# Minibinder design against a SocA domain-containing antitoxin protein

The target is a type II toxin-antitoxin system antitoxin SocA domain-containing protein from Mycoplasmoidales.

Target sequence: MTKNTILLAKYLYSKGIDSSLRIQKILFFLRVEEKRNNFESGYFKPKDNFQAWIYGPVNVESFKYMQKYFNNDIEKEEILLLDDDLEKNKILIEEIDKIFGKYLEKYRYKAPSTLVDESHRNLSWINARGDLDKDESCNTYMKEDKSFIEFI

Starting binder: MNAKEIVKMVQEAFDEYGVKPKGLTLEELEKEAIRKGISEDKAESIMEVLKRQAKKMGLTVKELFK

Predicted structure:
């Protein structure tokens, strides 16, 4: 089985998280929960998962993948399934629920602006931004050291 | 993010915990943050952030909160 962050993004969509901004912020907080709780689910890479974008951390691969579906008129549920086999899709969702479900509940009902504000308090994001102005874009990867689980 | 924005963010966090930074050295501020309930790890991280911002602005940490 090939676990990846795109599958985790599709999982979040399947749970009703249907905006690019919310998906990306919640992905970030789920990785924070992994590091805080000392486990590796296999859905994230060992490093270089998030870039320090203007509106908070972004996993570029899942962002780009999901963008091609958010801009279409086609039914997103059919396109964004984790597996073409609907029974396997259900099983995958249940497996991810066991890993991330309790952590997802911490974030899933937060407003987009709240998620952005909280992600901006993350020390790894702040450090990666360095001297950039608040409206200046960058593609700098956030370090997943001690600063990654620390928030102002 | 510029240094003033980061210091403002830290001030907001201090307000949430009731930490009053005016007049304190970095060491005193860290102790006060811990006394007010900020974890030791978070307090240490915040102090390192403040040192970096003070250096960028050409100020001491005391001067950040005058």
């Amino acid at each position: 089985m090939t676990k990846n962050t795109i599958l985790l993004a599709k999982y979040l969509y399947s749970k009703g998280i249907d905006s690019s901004l919310r998906i990306q912020k919640i992905l970030f907080f789920l990785r924070v929960e992994e590091k805080r709780n000392n486990f590796e689910s296999g859905y994230f890479k060992p490093k270089d998962n998030f870039q320090a974008w203007i509106y908070g951390p972004v996993n570029v691969e899942s962002f780009k993948y999901m963008q091609k579906y958010f801009n279409n008129d086609i039914e997103k549920e059919e396109i964004l399934l984790l597996d073409d086999d609907l029974e396997k899709n259900k099983i995958l969702i249940e497996e991810i629920d066991k890993i991330f479900g309790k952590y997802l509940e911490k974030y899933r009902y937060k407003a987009p602006s709240t998620l952005v504000d909280e992600s901006h308090r993350n020390l790894s994001w702040i450090n990666a931004r360095g001297d950039l102005d608040k409206d200046e874009s960058c593609n700098t990867y956030m370090k997943e050291d001690k600063s990654f689980i620390e928030f102002i | 993010m510029n240094a003033k924005e980061i210091v403002k963010m830290v001030q907001e966090a201090f307000d949430e915990y009731g930490v009053k930074p005016k007049g304190l050295t970095l060491e005193e501020l860290e102790k006060e943050a811990i006394r007010k309930g900020i974890s030791e790890d978070k307090a240490e991280s915040i102090m390192e952030v403040l040192k970096r911002q003070a250096k960028k602005m050409g100020l001491t940490v005391k001067e950040l909160f005058k």

Structures and outcomes here are computed, not measured, with each change judged by how a prediction model rates the interface.

## Binder helices 1 and 3

The first design makes the substitution M9→E in helix 1, and predicted binding is weaker. A hydrophobic side chain becomes an acid, but neither this design nor the starting binder, our baseline, is reliably placed on the target, so no contact explains the result.

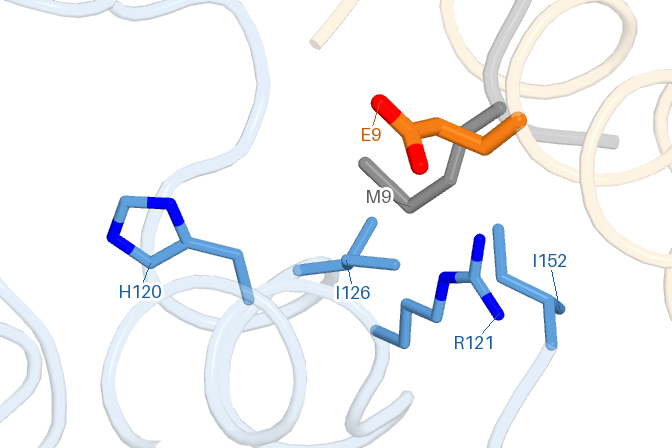
M9→E near target H120, R121, I126 and I152, with the old side chain gray, the new one orange and target residues blue. Throughout, dashed lines are the polar contacts of just the one model drawn; the text follows the consensus of the predictions, so the two can differ.

Pairing E5→Q in helix 1 with K42→A in helix 3 is expected to reduce affinity. Two charges are removed, and the binder's position remains uncertain.

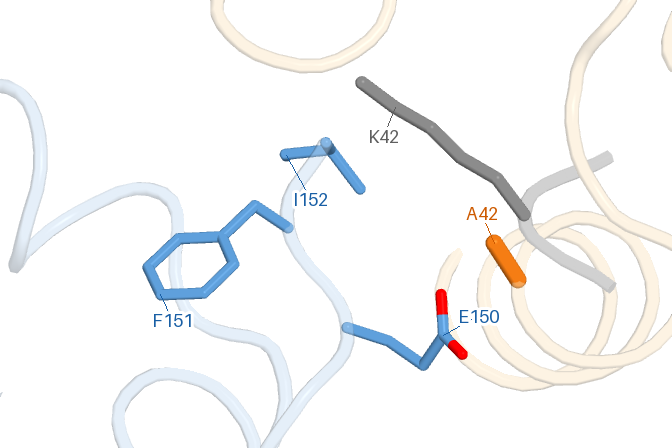
K42→A beside target E150, F151 and I152.

With D41→L, predicted binding is weaker than the baseline's. This puts a hydrophobic group in place of an acid on helix 3, again without a trustworthy pose to interpret.

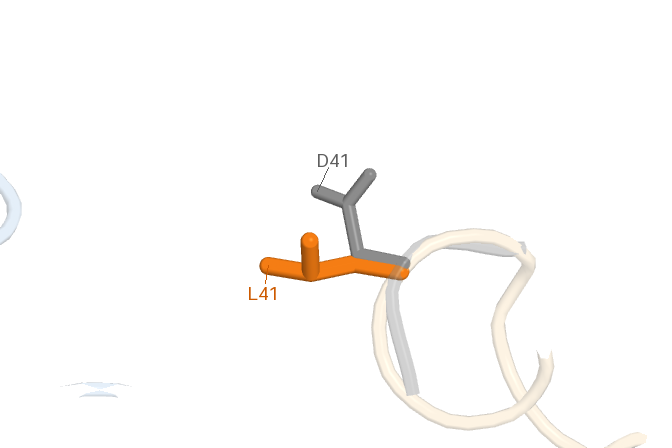
D41→L, with the old binder overlaid on the new pose and no target residue close enough to draw.

R52→S, further along helix 3, is expected to lower affinity. Serine lacks arginine's reach and charge, though the model is too unsure to say which matters.

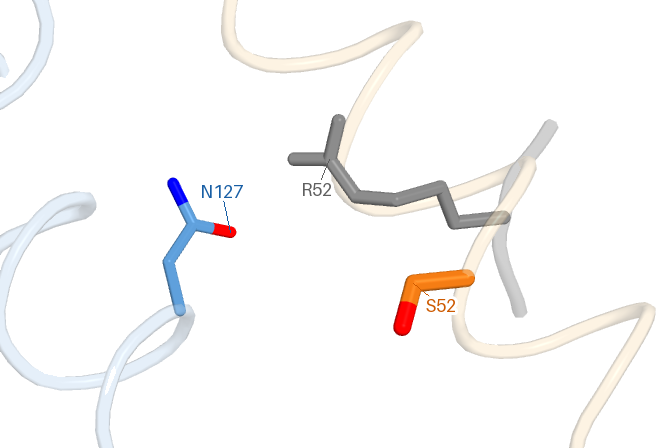
R52→S near target N127.

Combining A13→I in helix 1 with D41→Y leaves predicted binding about the same. The two bulkier side chains bring no defined pose, and the baseline stays.

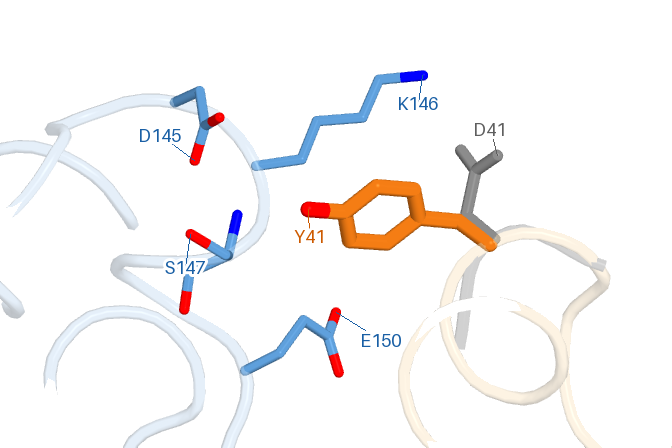
D41→Y near target D145, K146, S147 and E150, with the old binder overlaid on the new pose.

For M9→Y, the prediction is weaker binding. An aromatic ring, like the earlier acid, fares worse than methionine, with no dependable contacts to show why.

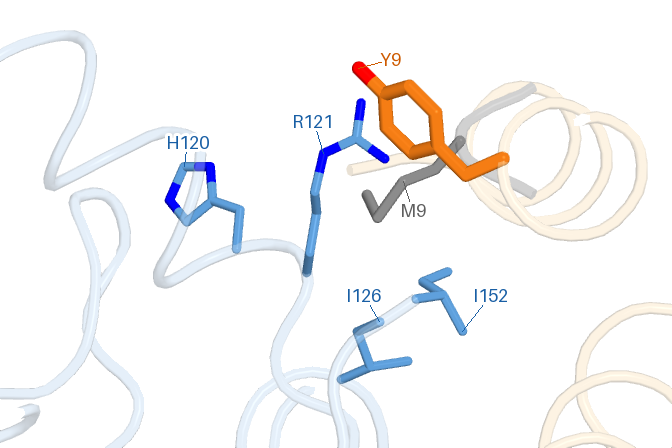
M9→Y near target H120, R121, I126 and I152.

E5→N together with K42→V is expected to reduce affinity. The same two charges are removed as before, and the pose is still unresolved. Both residues also form helices less readily, which may contribute.

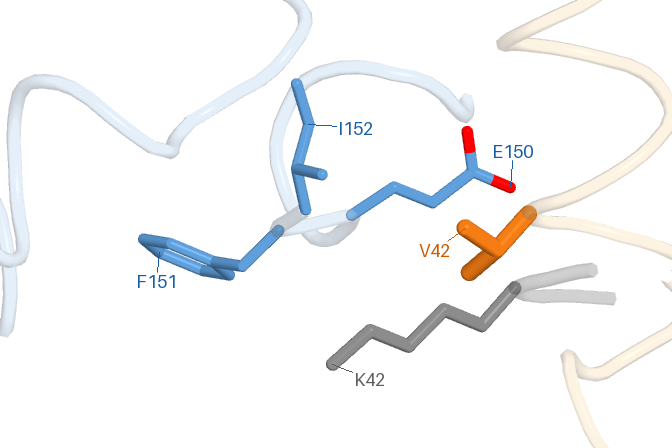
K42→V beside target E150, F151 and I152.

## Around target R121 and residues 146–152

The next design carries A13→K and K42→R, and predicted binding is stronger. The binder now has a credible pose. Its R42 rests against target F151 and I152 and hydrogen-bonds to the I152 backbone. Its K13 also lies against I152, although this puts a positive charge near target R121.

Both side chains have long hydrocarbon stems, which may suit the hydrophobic end of the target chain. Neither can be credited alone, and both enter the baseline.

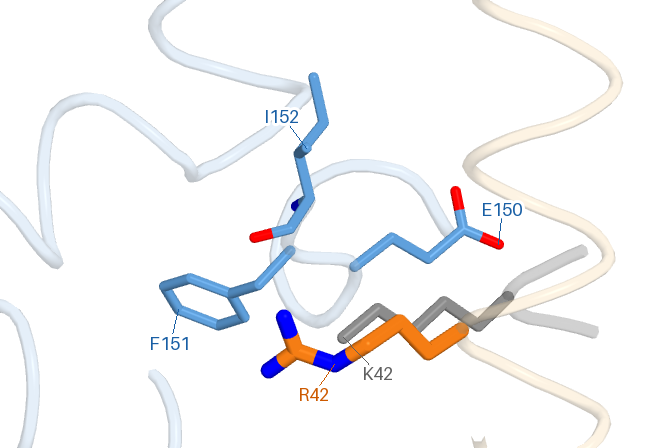
K42→R with target E150, F151 and I152.

I6→Q with E12→P makes predicted binding much weaker. In the baseline, binder I6 packs against target I126, and binder E12 forms a salt bridge with target R121. With the substitutions, the pose becomes unreliable. Glutamine makes a hydrophobic contact polar, while proline removes a charge and probably distorts helix 1. Either could be responsible.

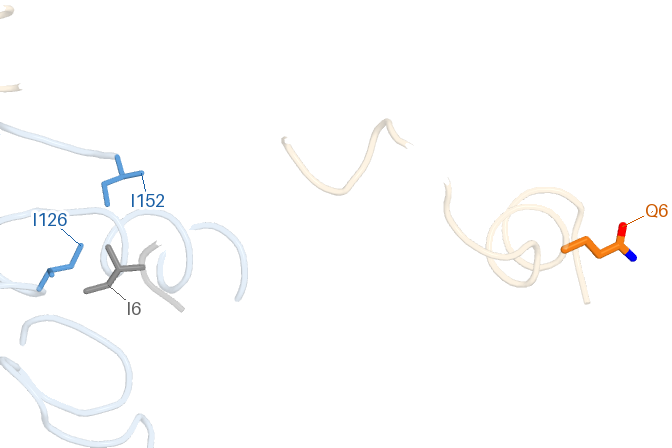
I6→Q near target I126 and I152, with the variant overlaid on the earlier design's pose.

R42→K and S45→L together are expected to enhance affinity greatly. Binder S45 touches only target E150, whereas L45 nestles among L123, K146, S147 and E150. K42, the original residue restored, trades arginine's contacts for packing against target E150 and a hydrogen bond to the F151 backbone.

The other helix adjusts too. Binder M1 gives up a backbone hydrogen bond with target L132 and meets H120, while binder M9 loses its backbone hydrogen bond to R121 and gains contact with I152. Binder E5 pairs with target K134, and K13 no longer sits close to the like charge of R121.

Leucine plausibly fills a hydrophobic patch that serine is too small to cover, but its effect is not isolated. This design becomes the baseline.

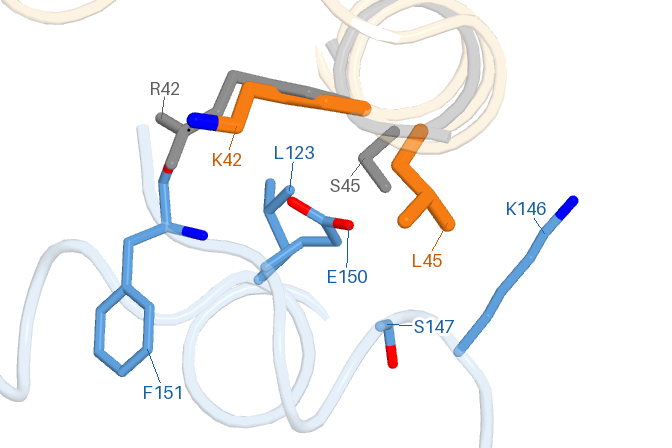
S45→L and R42→K with target L123, K146, S147, E150 and F151, the old binder overlaid on the new pose.

## Along helix 3, from target E150 to the D131 loop

Predicted binding is weaker with R52→Q and K56→H. Binder R52 hydrogen-bonds to target N127, but Q52 only grazes N127 and G130. H56 keeps lysine's contact with target D131 and adds G130. The lost hydrogen bond may matter, as may the loss of positive charge beside an acidic loop.

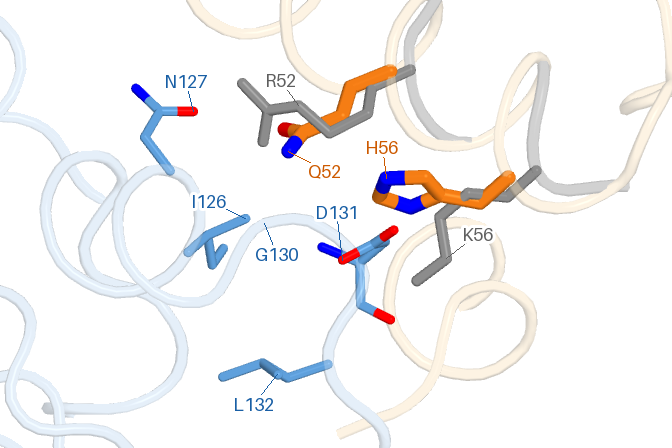
K56→H and R52→Q with target I126, N127, G130, D131 and L132.

K42→E plus L45→D is expected to reduce affinity sharply. The model can no longer place the binder with confidence, so the lysine's backbone hydrogen bond and the leucine's packing are no longer supported. Two acids would face target E150, and one would need to shed water beside L123, making repulsion and charge burial likely causes.

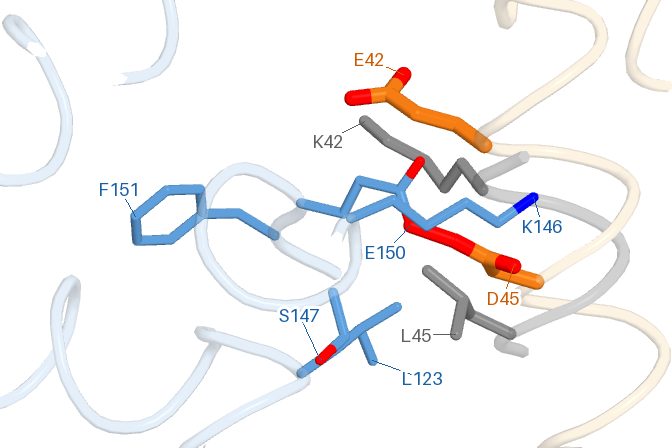
L45→D and K42→E with target L123, K146, S147, E150 and F151.

A design with M9→F in helix 1 and E44→D in helix 3 has far weaker predicted binding. Yet F9 touches target R121 and I152 as methionine does, and D44 preserves the salt bridge to target K146. Elsewhere, binder E5 loses its salt bridge with target K134. These contacts do not readily explain so large a drop, although a rigid ring or a shorter acid might fit less well.

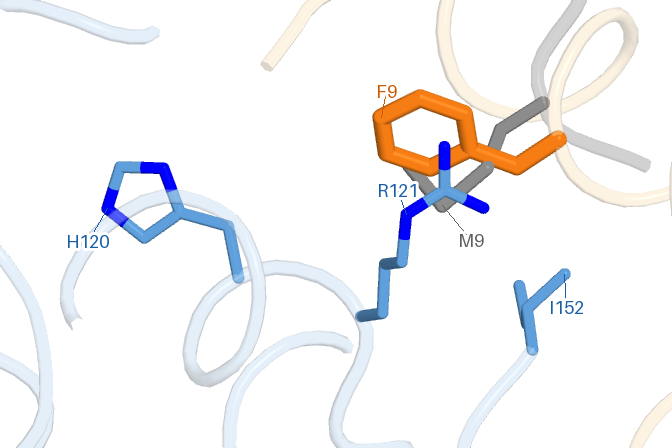
M9→F with target H120, R121 and I152.

With E44→Y and R52→E, expected affinity falls steeply. Neither new residue holds a steady target contact, so the salt bridge to K146 and the hydrogen bond to N127 both disappear. Binder L45 also loses touch with target S147, and binder V49 with I126. Removing polar anchors at two points may loosen the packing between them.

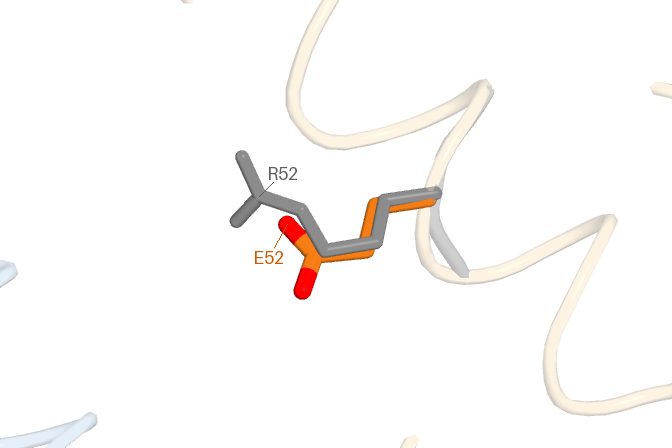
R52→E, with the old binder overlaid on the new pose and no target residue near enough to show.

The single substitution K56→R is expected to enhance affinity. Lysine merely rests against target D131. Arginine keeps that contact, adds a salt bridge to D131, and hydrogen-bonds to the backbone of D131 and L132. Binder R52 also switches from its hydrogen bond with target N127 to a salt bridge with D131.

Lysine and arginine carry the same charge, so the gain probably comes from the broad guanidinium group, which can reach several acceptors at once. R56 joins the baseline.

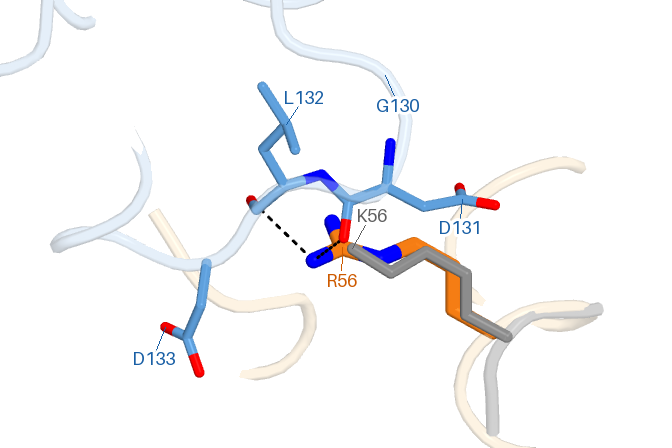
K56→R with target G130, D131, L132 and D133.

K42→H alongside R52→N gives much weaker predicted binding. H42 retains lysine's contacts with target E150 and the F151 backbone, and binder K13 gains a hydrogen bond to the backbone of target I152. N52, however, loses arginine's packing on G130 and its salt bridge with D131. This points toward position 52, though histidine's mostly neutral ring beside E150 could also cost something.

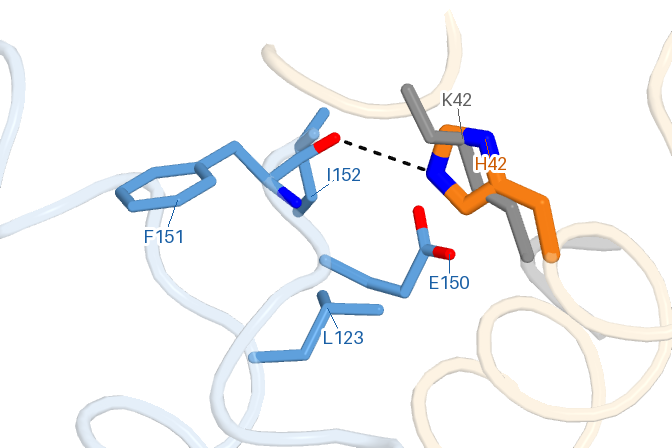
K42→H with target L123, E150, F151 and I152.

Making both R52→Y and R56→Y is expected to reduce affinity greatly. Y52 has no lasting target contact, and Y56 lies against target G130 and D131 without arginine's salt bridge or backbone hydrogen bonds. Binder K13 again gains a hydrogen bond to the I152 backbone. The loop seems to need charged hydrogen-bond donors more than aromatic bulk.

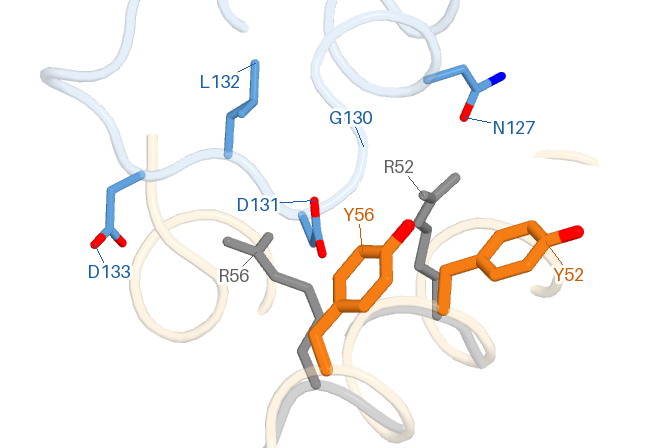
R56→Y and R52→Y with target N127, G130, D131, L132 and D133.

## The whole interface

The best design differs from the start by A13→K, S45→L and K56→R. Its predicted binding is much stronger, and its interface is modelled with confidence.

Final binder: MNAKEIVKMVQEKFDEYGVKPKGLTLEELEKEAIRKGISEDKAELIMEVLKRQAKRMGLTVKELFK

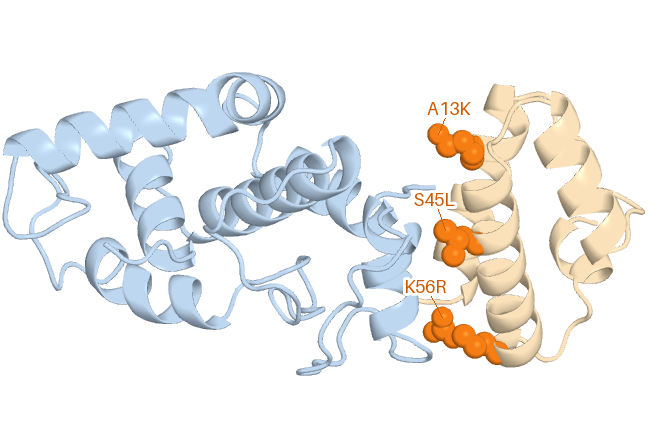
The final complex, with the target pale blue, the binder pale orange and the side chains changed from the start as orange spheres.

The predictions favor a hydrophobic center on helix 3, with binder L45 against target L123 and its neighbors, and V49 against I126. Charged residues flank it. At one end, binder D41 and E44 pair with target K146, while K42 reaches E150 and the F151 backbone. At the other, R52 and R56 engage target D131. Arginine at 56 is the only gain traced to a single substitution.

On helix 1, the favored arrangement has M9, V10 and K13 covering target I152, E12 pairing with target R121, and M1 resting on target H120 and W125. Flexible methionine at position 9 is preferred to the acidic and aromatic alternatives tried.

The predictions argue against acids at 42 and 45, proline within helix 1, and giving up either arginine beside the D131 loop. Much of that evidence comes from paired substitutions, so it is firmer for each pair than for either position alone.